# An antibody Fv against a Ranunculaceae glutaredoxin

The binder covers a helical surface of a glutaredoxin from the Ranunculaceae, where aromatic and aliphatic side chains mingle with charged ones. The site extends to a second helical patch and the highly charged C-terminal tail.

Target sequence: MLELYERRCPPGGKNSVIVYKTSGGNKKAIEDFNEIVFKFHLEQIEFTVRDIYEDLRFRNELAKVLGKKDVKAPVVSVKGRLIGGLDEVEKLSYEELAILFHGIPKKYKEESDD

Starting antibody Fv: VH: QVQLVQSGAEVKKPGSSVKVSCKASGGTFAIDAISWVRQAPGQGLEWMGWIISEYDVTNYAQKFQGRVIITADESSNTAYMELNSLKSEDTAVYYCAKDSRRTLYDGGYYRYAFFDIWGQGTMVTVSS VL: DIVLTQTPLSLPVSLGDQASISCRSSQSMVDRNGNDNLHWYLQKPGQSPKLLIYKASNRASGVPDRFSGSGSGTDFTLKISRVEAEDLGVYFCSQLTRSGKWTFGAGTKLELK

Modelled complex:
Amino acid sequence: MLELYERRCPPGGKNSVIVYKTSGGNKKAIEDFNEIVFKFHLEQIEFTVRDIYEDLRFRNELAKVLGKKDVKAPVVSVKGRLIGGLDEVEKLSYEELAILFHGIPKKYKEESDD
Amino acid sequence: QVQLVQSGAEVKKPGSSVKVSCKASGGTFAIDAISWVRQAPGQGLEWMGWIISEYDVTNYAQKFQGRVIITADESSNTAYMELNSLKSEDTAVYYCAKDSRRTLYDGGYYRYAFFDIWGQGTMVTVSS
Amino acid sequence: DIVLTQTPLSLPVSLGDQASISCRSSQSMVDRNGNDNLHWYLQKPGQSPKLLIYKASNRASGVPDRFSGSGSGTDFTLKISRVEAEDLGVYFCSQLTRSGKWTFGAGTKLELK
């Protein structure tokens, strides 16, 4: 399944989930990021947020990941693969999300035990 | 098991603000996602918003957008809900609540999204 | 936005009666995995709400088997086979939207005649 996504690995992205955001973005960009974070919260996976407005090095990094200078956030990268924004995340089934996040550390394994 | 303990009742005048706290206690629980739900006397439950504290990400019900501010202090395991420009219609019991969690294992536990832990509620009365 | 419509809003009963409470959603509650993501809560007088039924038909821990949930898609029902005094209170249905927003029905008050 990951083979279907373009391999464009950012620094530190090989074994991680990275979500690019823009705190200076329009309402839609902010809302899309919030929805992505909520969806990933339900999966309880560790992920890193990189704000392209607050740090131009992240903007330049994302431009390389996307292969273009006019970058838009949010963008999700999983284990070095470019997934895309909210629309691409929402097309994934729970099964596809589980495969995508395989091997990504969980936040609180112990709290889910009965 | 984790418990949510809220601050005490408050009486406020119209036009003022209230800030209600919700502290997670009873173990090593860290605040991750907290919702705020209110209930006017004799009325139903009304979701106000949530916070995911690690990322400082909030989502508010449209009705409260611009008047509600939800924050968290991870070091004290406490979430806060501030409601501004209070009106008599804001007289209600305010609850914090935590969503259910399940660990995702290879081969497939799935998450359920429902409120399994509720605070005791905080009565806020708005009157002249 | 999703609207949850509960009927009736008030349900007077005698102890021992069967009770039936409806929740109708403006949109289907079935997710991509085929689960009905509609939940029921009971709020007893003076208490916080407590989870009663999750995913339409699953009883939460400690919930007696006289409570049953049924339905799918847009129409859901909570039944109490024999009402006991401890069952009195307000019943709410709820769901979470795709955009991460919670909704509740207006509630059904189960009360003695």
């Amino acid at each position: 399944m990951l083979e279907l996504y373009e391999r464009r690995c950012p620094p530190g992205g090989k074994n991680s989930v990275i979500v690019y955001k823009t705190s200076g973005g329009n309402k839609k960009a902010i809302e899309d990021f919030n929805e992505i974070v909520f969806k990933f919260h339900l999966e309880q996976i560790e992920f890193t947020v990189r704000d392209i407005y607050e740090d131009l090095r992240f903007r330049n990094e994302l431009a390389k990941v996307l292969g273009k200078k006019d970058v838009k956030a949010p963008v999700v990268s999983v284990k070095g693969r470019l997934i895309g924004g909210l629309d691409e995340v929402e097309k994934l089934s729970y099964e596809e999300l589980a495969i995508l996040f395989h091997g990504i550390p969980k936040k609180y394994k112990e709290e889910s035990d009965d | 098991q984790v418990q949510l303990v809220q601050s005490g009742a408050e009486v406020k005048k119209p036009g003022s603000s209230v800030k209600v706290s919700c502290k997670a206690s009873g173990g090593t629980f860290a605040i991750d996602a907290i919702s705020w739900v209110r209930q006017a006397p004799g009325q139903g439950l009304e979701w106000m918003g949530w916070i995911i504290s690690e990322y400082d990400v909030t989502n508010y019900a449209q009705k409260f957008q611009g008047r509600v501010i939800i924050t968290a202090d991870e070091s004290s395991n406490t979430a806060y809900m501030e409601l501004n420009s209070l009106k008599s219609e804001d007289t209600a019991v305010y609850y914090c609540a935590k969503d259910s969690r399940r660990t995702l294992y290879d081969g497939g536990y799935y998450r359920y999204a429902f409120f399994d832990i509720w605070g005791q509620g905080t009565m806020v009365t708005v009157s002249s | 936005d999703i609207v949850l419509t509960q009927t009736p809003l008030s349900l007077p009963v005698s102890l021992g009666d069967q009770a039936s409470i409806s929740c109708r959603s403006s949109q289907s509650m079935v997710d991509r995995n085929g689960n009905d993501n509609l939940h029921w809560y009971l709020q007893k007088p003076g208490q916080s709400p407590k989870l009663l039924i999750y995913k339409a038909s699953n009883r939460a821990s400690g919930v007696p088997d006289r409570f049953s949930g049924s339905g799918s898609g847009t129409d859901f029902t909570l039944k109490i086979s024999r009402v006991e005094a401890e069952d009195l209170g307000v019943y709410f249905c709820s769901q979470l939207t795709r955009s991460g927003k919670w909704t509740f029905g207006a509630g059904t008050k189960l009360e003695l005649k």

Numbering runs sequentially along each chain and follows no antibody scheme. Binder residues are labelled heavy or light, and all others belong to the target. Every structure and outcome here is computed, and none is measured.

At the start, heavy CDR-H2 lies against Phe33, Asn34, Val37, Phe38 and His41. Heavy CDR-H3 runs from His41 toward the tail, while light CDR-L1 meets the stretch from Glu90 to Tyr94. Each trial is compared with the baseline, the best design so far.

## Trial 1: heavy V57W/R111V

Heavy V57W/R111V is strongly disfavored by the calculation. In the baseline, heavy Val57 of CDR-H2 rests on Phe33, Asn34 and Val37, and heavy Arg111 of CDR-H3 lies against Glu43. The variant cannot be placed on the target with confidence, so its contacts are unknown. An indole may be too large against the helix, but either swap could be responsible.

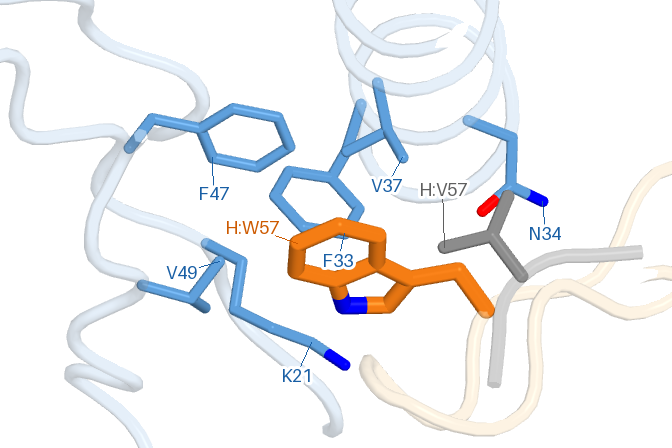
Heavy V57W near target Phe33, Asn34 and Val37, with the old side chain gray, the new one orange and target residues blue. Each close-up shows one of several predicted models, with close polar atoms joined by dashes; some don't hold up in repeat predictions, and the text doesn't count them.

## Trial 2: heavy Y55N, light L96I

With heavy Y55N and light L96I, predicted binding is reduced. Heavy Tyr55 in CDR-H2 covers Val37, Phe47 and Val49 and hydrogen-bonds to the Phe47 backbone. Asparagine loses that bond and the reach to Val49, and the binder shifts. Light residue 96 in CDR-L3 contacts Phe38 in either form, so removing the ring from a hydrophobic patch seems the likelier cost.

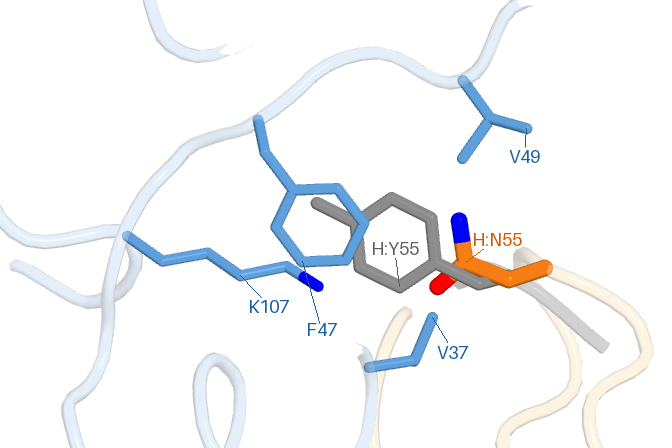
Heavy Y55N beside target Val37, Phe47 and Val49.

## Trial 3: heavy T103R, light N33K

The calculation favors heavy T103R with light N33K, and both enter the baseline. As the binder repositions, heavy residue 103 in CDR-H3 trades contact with Lys109 for Glu110. In CDR-L1, light Lys33 keeps its predecessor's contact with Tyr94 and adds a salt bridge to Glu43. Both swaps bring positive charge near a carboxylate, which plausibly explains their joint gain.

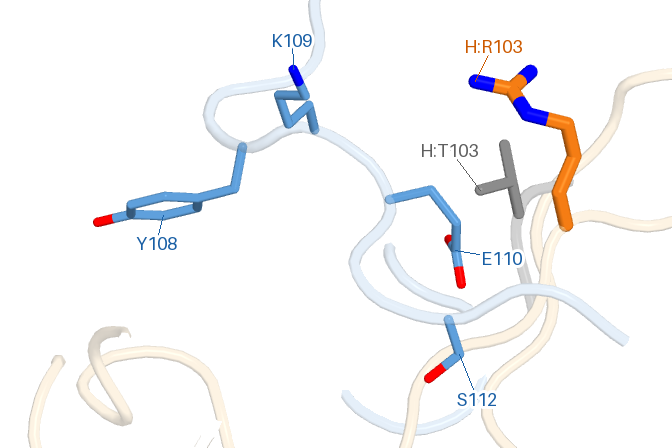
Heavy T103R near target Lys109 and Glu110.

## Trial 4: heavy R111K/D116Y

Predicted binding is reduced by heavy R111K/D116Y, both in CDR-H3. Heavy Arg111 now lies across His41, Leu42 and Gln44, whereas lysine only grazes Gln44. Heavy Tyr116 gains a hydrogen bond to Asp113, where the aspartate had no lasting contact. The charge at heavy 111 is preserved, suggesting that arginine's length and flat guanidinium group matter.

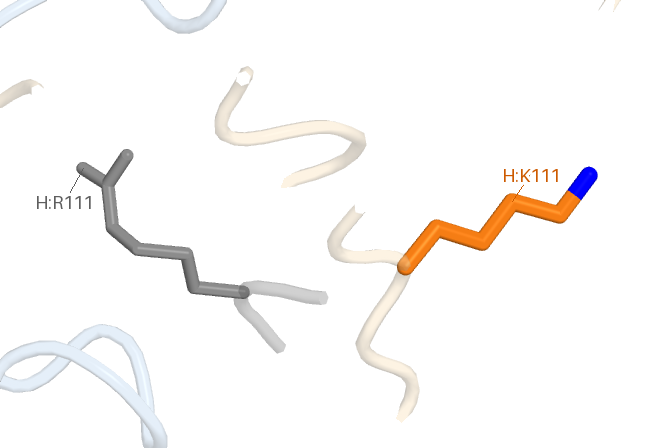
Heavy R111K, with the old binder laid onto the new pose and no target residue near enough to draw.

## Trial 5: heavy D32L/R102H

Heavy D32L/R102H leaves predicted binding sharply reduced. Heavy Asp32 in CDR-H1 only brushes His41, and heavy Arg102 in CDR-H3 brushes Gln44 and Asp113. Neither replacement holds a contact. The binder moves, parting light Lys33 from Glu43 and Tyr94, and light Leu96 from Phe38. The faint local contacts do not explain so large an effect, though these residues may support loop shape.

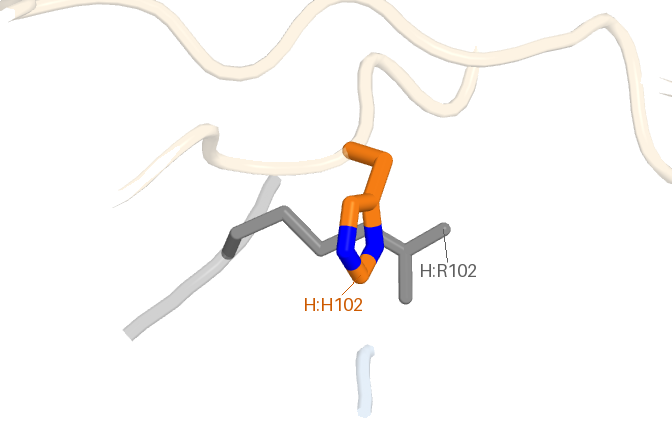
Heavy R102H, with the old binder superposed on the new pose and no target residue within drawing range.

## Trial 6: heavy L104W/Y109S

The CDR-H3 pair heavy L104W/Y109S is disfavored by the calculation. Heavy Trp104 lies against Gln44 and hydrogen-bonds to it, where leucine had no stable partner. However, heavy Ser109 gives up the tyrosine's contact with Glu110, and the binder shifts, breaking the salt bridge from light Lys33 to Glu43. These losses apparently outweigh the new bond.

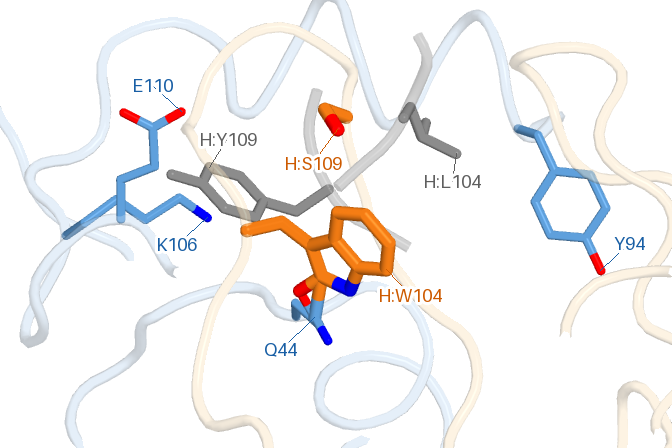
Heavy Y109S and L104W with target Gln44 and Glu110.

## Trial 7: heavy D99E/R101K, light L96F/R98Y

Combining heavy D99E/R101K in CDR-H3 with light L96F/R98Y in CDR-L3 reduces predicted binding. Heavy Glu99 preserves the hydrogen bond to His41, and light Tyr98 rests on Lys39, which the arginine only skimmed. Heavy Lys101 touches Tyr108 and Glu110 but loses the arginine's salt bridge to Glu111 and its bond to the Lys109 backbone. Light Phe96 also loses the leucine's contact with Phe38. Either loss could account for the result.

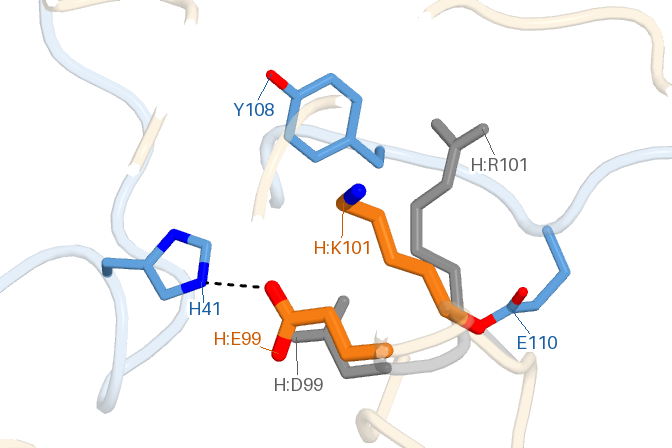
Heavy R101K and D99E near target His41, Tyr108 and Glu110, with the old binder laid onto the new pose.

## Trial 8: heavy Y110T, light R32K

With heavy Y110T and light R32K, predicted binding is improved, and both swaps are carried forward. In CDR-L1, light Arg32 bonds to the backbone of Val89. Lysine bonds to the backbones of Val89, Glu90 and Leu92 and also rests against Leu92. Its compact ammonium group probably suits this cluster of carbonyls. In CDR-H3, heavy Thr110 loses a backbone hydrogen bond to Gln44 and only skims Leu42 and Gln44. The contacts point to the lysine, although it is not tested alone.

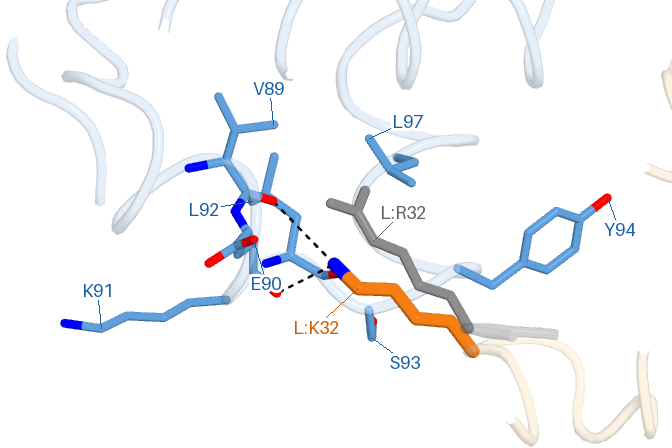
Light R32K beside target Val89, Glu90 and Leu92.

## Trial 9: heavy D32F, light S99A

The calculation disfavors heavy D32F with light S99A. Heavy residue 32 exchanges a glancing contact with His41 for packing on Glu111, while light residue 99 in CDR-L3 still just touches Glu35. The binder shifts, and light Lys32 loses its bonds to Val89 and Glu90 and its packing on Leu92. As in trial 5, a hydrophobic residue at heavy 32 accompanies distant losses, hinting that the aspartate helps set the binder's orientation.

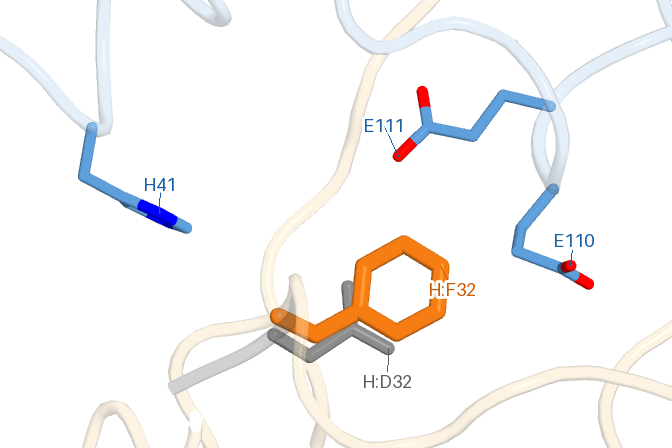
Heavy D32F near target His41 and Glu111.

## Trial 10: heavy K98H/R101V/R103K, light K32M

Predicted binding is greatly reduced by heavy K98H/R101V/R103K with light K32M. In CDR-H3, heavy residue 101 loses Tyr108 and heavy residue 103 loses its salt bridge to Glu110. Heavy residue 98 has no stable contact before or after. Light Met32 cannot donate the lysine's side-chain hydrogen bonds and settles among Glu43, Ile45, Tyr94, Leu97 and Ala98. The displaced binder gains packing on Phe38 and His41, which seems poor compensation for the lost polar anchors.

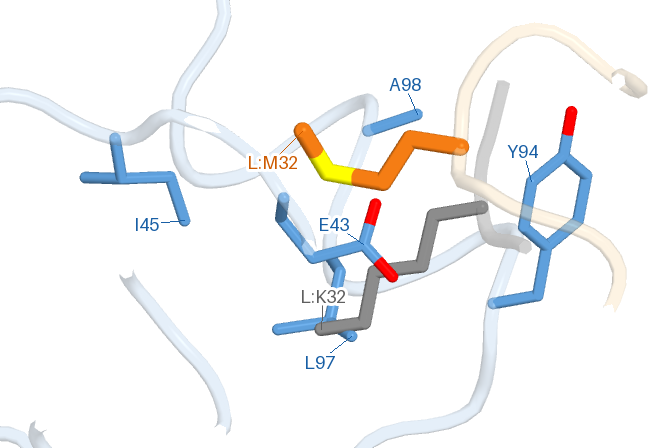
Light K32M among target Glu43, Ile45, Tyr94 and Leu97, with the old binder superposed on the new pose.

## Trial 11: heavy W50G/Y109R/R111L, light R98F

Heavy W50G/Y109R/R111L with light R98F is heavily disfavored by the calculation. Glycine at heavy 50 in CDR-H2 removes the ring that lay on Phe38. Heavy Leu111 keeps none of the arginine's contacts with His41, Leu42 and Gln44, and heavy Arg109 gives up the tyrosine's packing on Gln44. Light Phe98 loses a backbone hydrogen bond to Lys39. The binder shifts, and heavy Asp99 releases His41. Much of the hold on the central helix goes at once, so no single swap can be blamed.

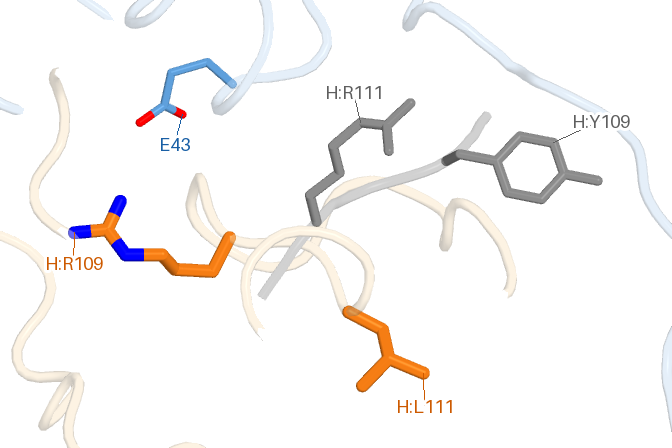
Heavy Y109R and R111L near target Glu43, with the old binder laid onto the new pose.

## Trial 12: heavy I31N/V57A/A113T/D116S

Heavy I31N/V57A/A113T/D116S improves predicted binding and becomes the baseline. Heavy Asn31 in CDR-H1 keeps the backbone bond to His41 and contacts Lys109 in place of Tyr108. Heavy Ala57 retains Asn34 and Val37 despite its smaller size. In CDR-H3, heavy Thr113 and heavy Ser116 newly brush Leu42 and Asp114, respectively.

Leu42 also gains a backbone hydrogen bond from heavy Thr110 and packing from light Leu96, while heavy Tyr55 and light Lys32 lose their bonds to Phe47 and Val89. A closer fit at Leu42 and less negative charge near the acidic tail may both contribute.

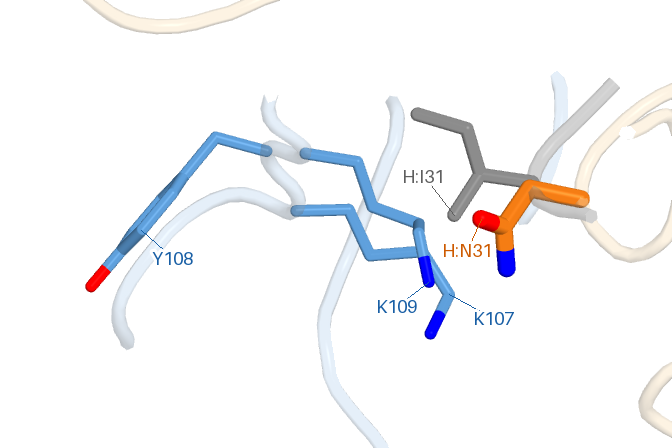
Heavy I31N beside target Tyr108 and Lys109.

## Trial 13: heavy R101K, light N35D

Predicted binding is reduced when heavy R101K is paired with light N35D. Heavy Arg101 now forms salt bridges to Glu111 and Asp113 and bonds to the Glu111 backbone, but lysine merely rests on Lys109. The hydrogen bonds from heavy Thr110 and heavy Arg111 to Leu42 also disappear. Light residue 35 in CDR-L1 has no lasting contact in either form. Together with trial 7, this suggests that the tail suits a guanidinium group, which can engage several acceptors at once.

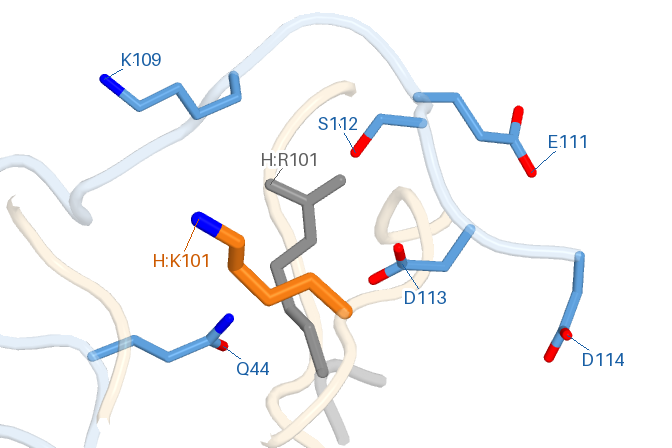
Heavy R101K near target Lys109, Glu111 and Asp113.

## Trial 14: heavy A33G/I52S, light S99Y/G100N

Heavy A33G/I52S with light S99Y/G100N is disfavored by the calculation. Heavy Ala33 in CDR-H1 lies on His41, and heavy Ile52 in CDR-H2 lies on Phe38 and His41. Their smaller replacements barely reach the target. The CDR-L3 swaps lose faint contacts with Glu35 and Phe38. The binder shifts, and heavy Asn31 loses its bond to His41. Removing nonpolar surface from around the two target rings is a likely cost.

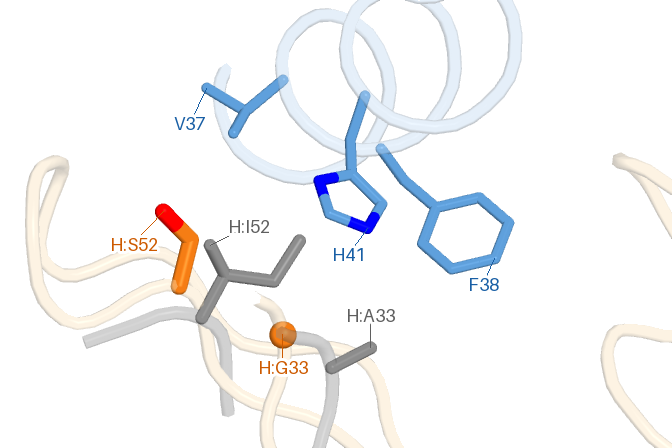
Heavy I52S and A33G with target Val37, Phe38 and His41.

## Trial 15: heavy A57Y/S100K

With heavy A57Y/S100K, predicted binding is markedly reduced. Heavy Tyr57 adds Phe38 to the alanine's contacts with Asn34 and Val37. In CDR-H3, heavy Lys100 forms a salt bridge to Asp113, where serine only grazed Asp114. Yet the binder moves, separating heavy Ile52 from Phe38 and breaking the bonds from heavy Asn31 to His41 and heavy Tyr55 to Lys107. In light of trial 1, a large ring at heavy 57 may disturb the fit against the helix, although neither trial isolates it.

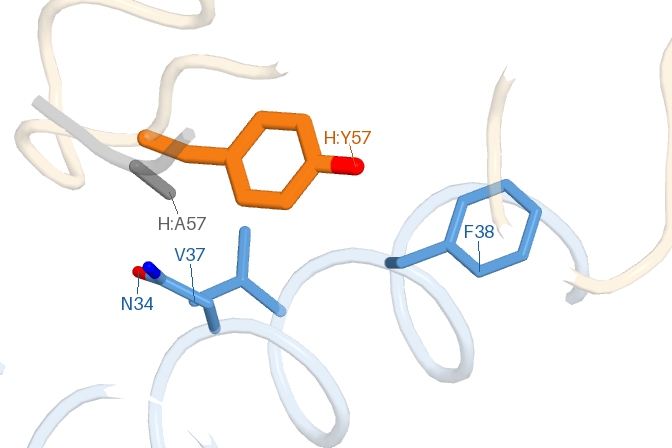
Heavy A57Y against target Asn34, Val37 and Phe38.

## The resulting design

The best design overall is the baseline from trial 12, carrying heavy I31N/V57A/T103R/Y110T/A113T/D116S and light R32K/N33K. Its predicted binding is much improved over the start, and its interface is modelled with confidence.

Final Fv: VH: QVQLVQSGAEVKKPGSSVKVSCKASGGTFANDAISWVRQAPGQGLEWMGWIISEYDATNYAQKFQGRVIITADESSNTAYMELNSLKSEDTAVYYCAKDSRRRLYDGGYTRYTFFSIWGQGTMVTVSS VL: DIVLTQTPLSLPVSLGDQASISCRSSQSMVDKKGNDNLHWYLQKPGQSPKLLIYKASNRASGVPDRFSGSGSGTDFTLKISRVEAEDLGVYFCSQLTRSGKWTFGAGTKLELK

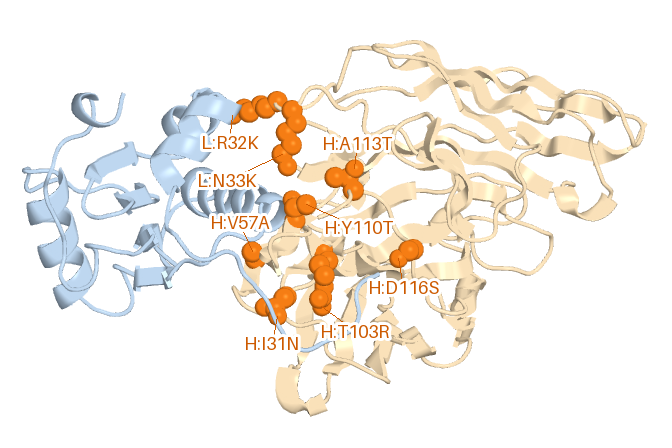
The final complex, with the target pale blue, the binder pale orange and side chains that differ from the start as orange spheres.

## What this target wants from a binder

The predictions favor nonpolar cover for the helix from Val37 to Leu42. Heavy Trp50, heavy Ile52, light Leu96 and light Trp102 surround Phe38, heavy Ala33 meets His41, and the ring of heavy Tyr55 spans Val37, Phe47 and Val49. Heavy 57 fares best with a small side chain. Polar contacts complete this core, with heavy Asp99 and the backbone of heavy 31 bonding to His41, and heavy Arg111 lying across His41, Leu42 and Gln44.

At the edges, the calculation favors particular basic residues. Arginines at heavy 101 and 103 face the acidic tail, light Lys33 pairs with Glu43, and light Lys32 meets the backbone at Glu90 and Leu92.

The predictions argue against large aromatics at heavy 57, hydrophobic replacements for heavy Asp32, smaller residues at heavy 50, 52 or 55, and replacing heavy Arg101 or heavy Arg111, even with lysine. These preferences are inferred from swaps made in combination. Across the trials, a new local contact is often disfavored when the binder shifts and gives up established ones.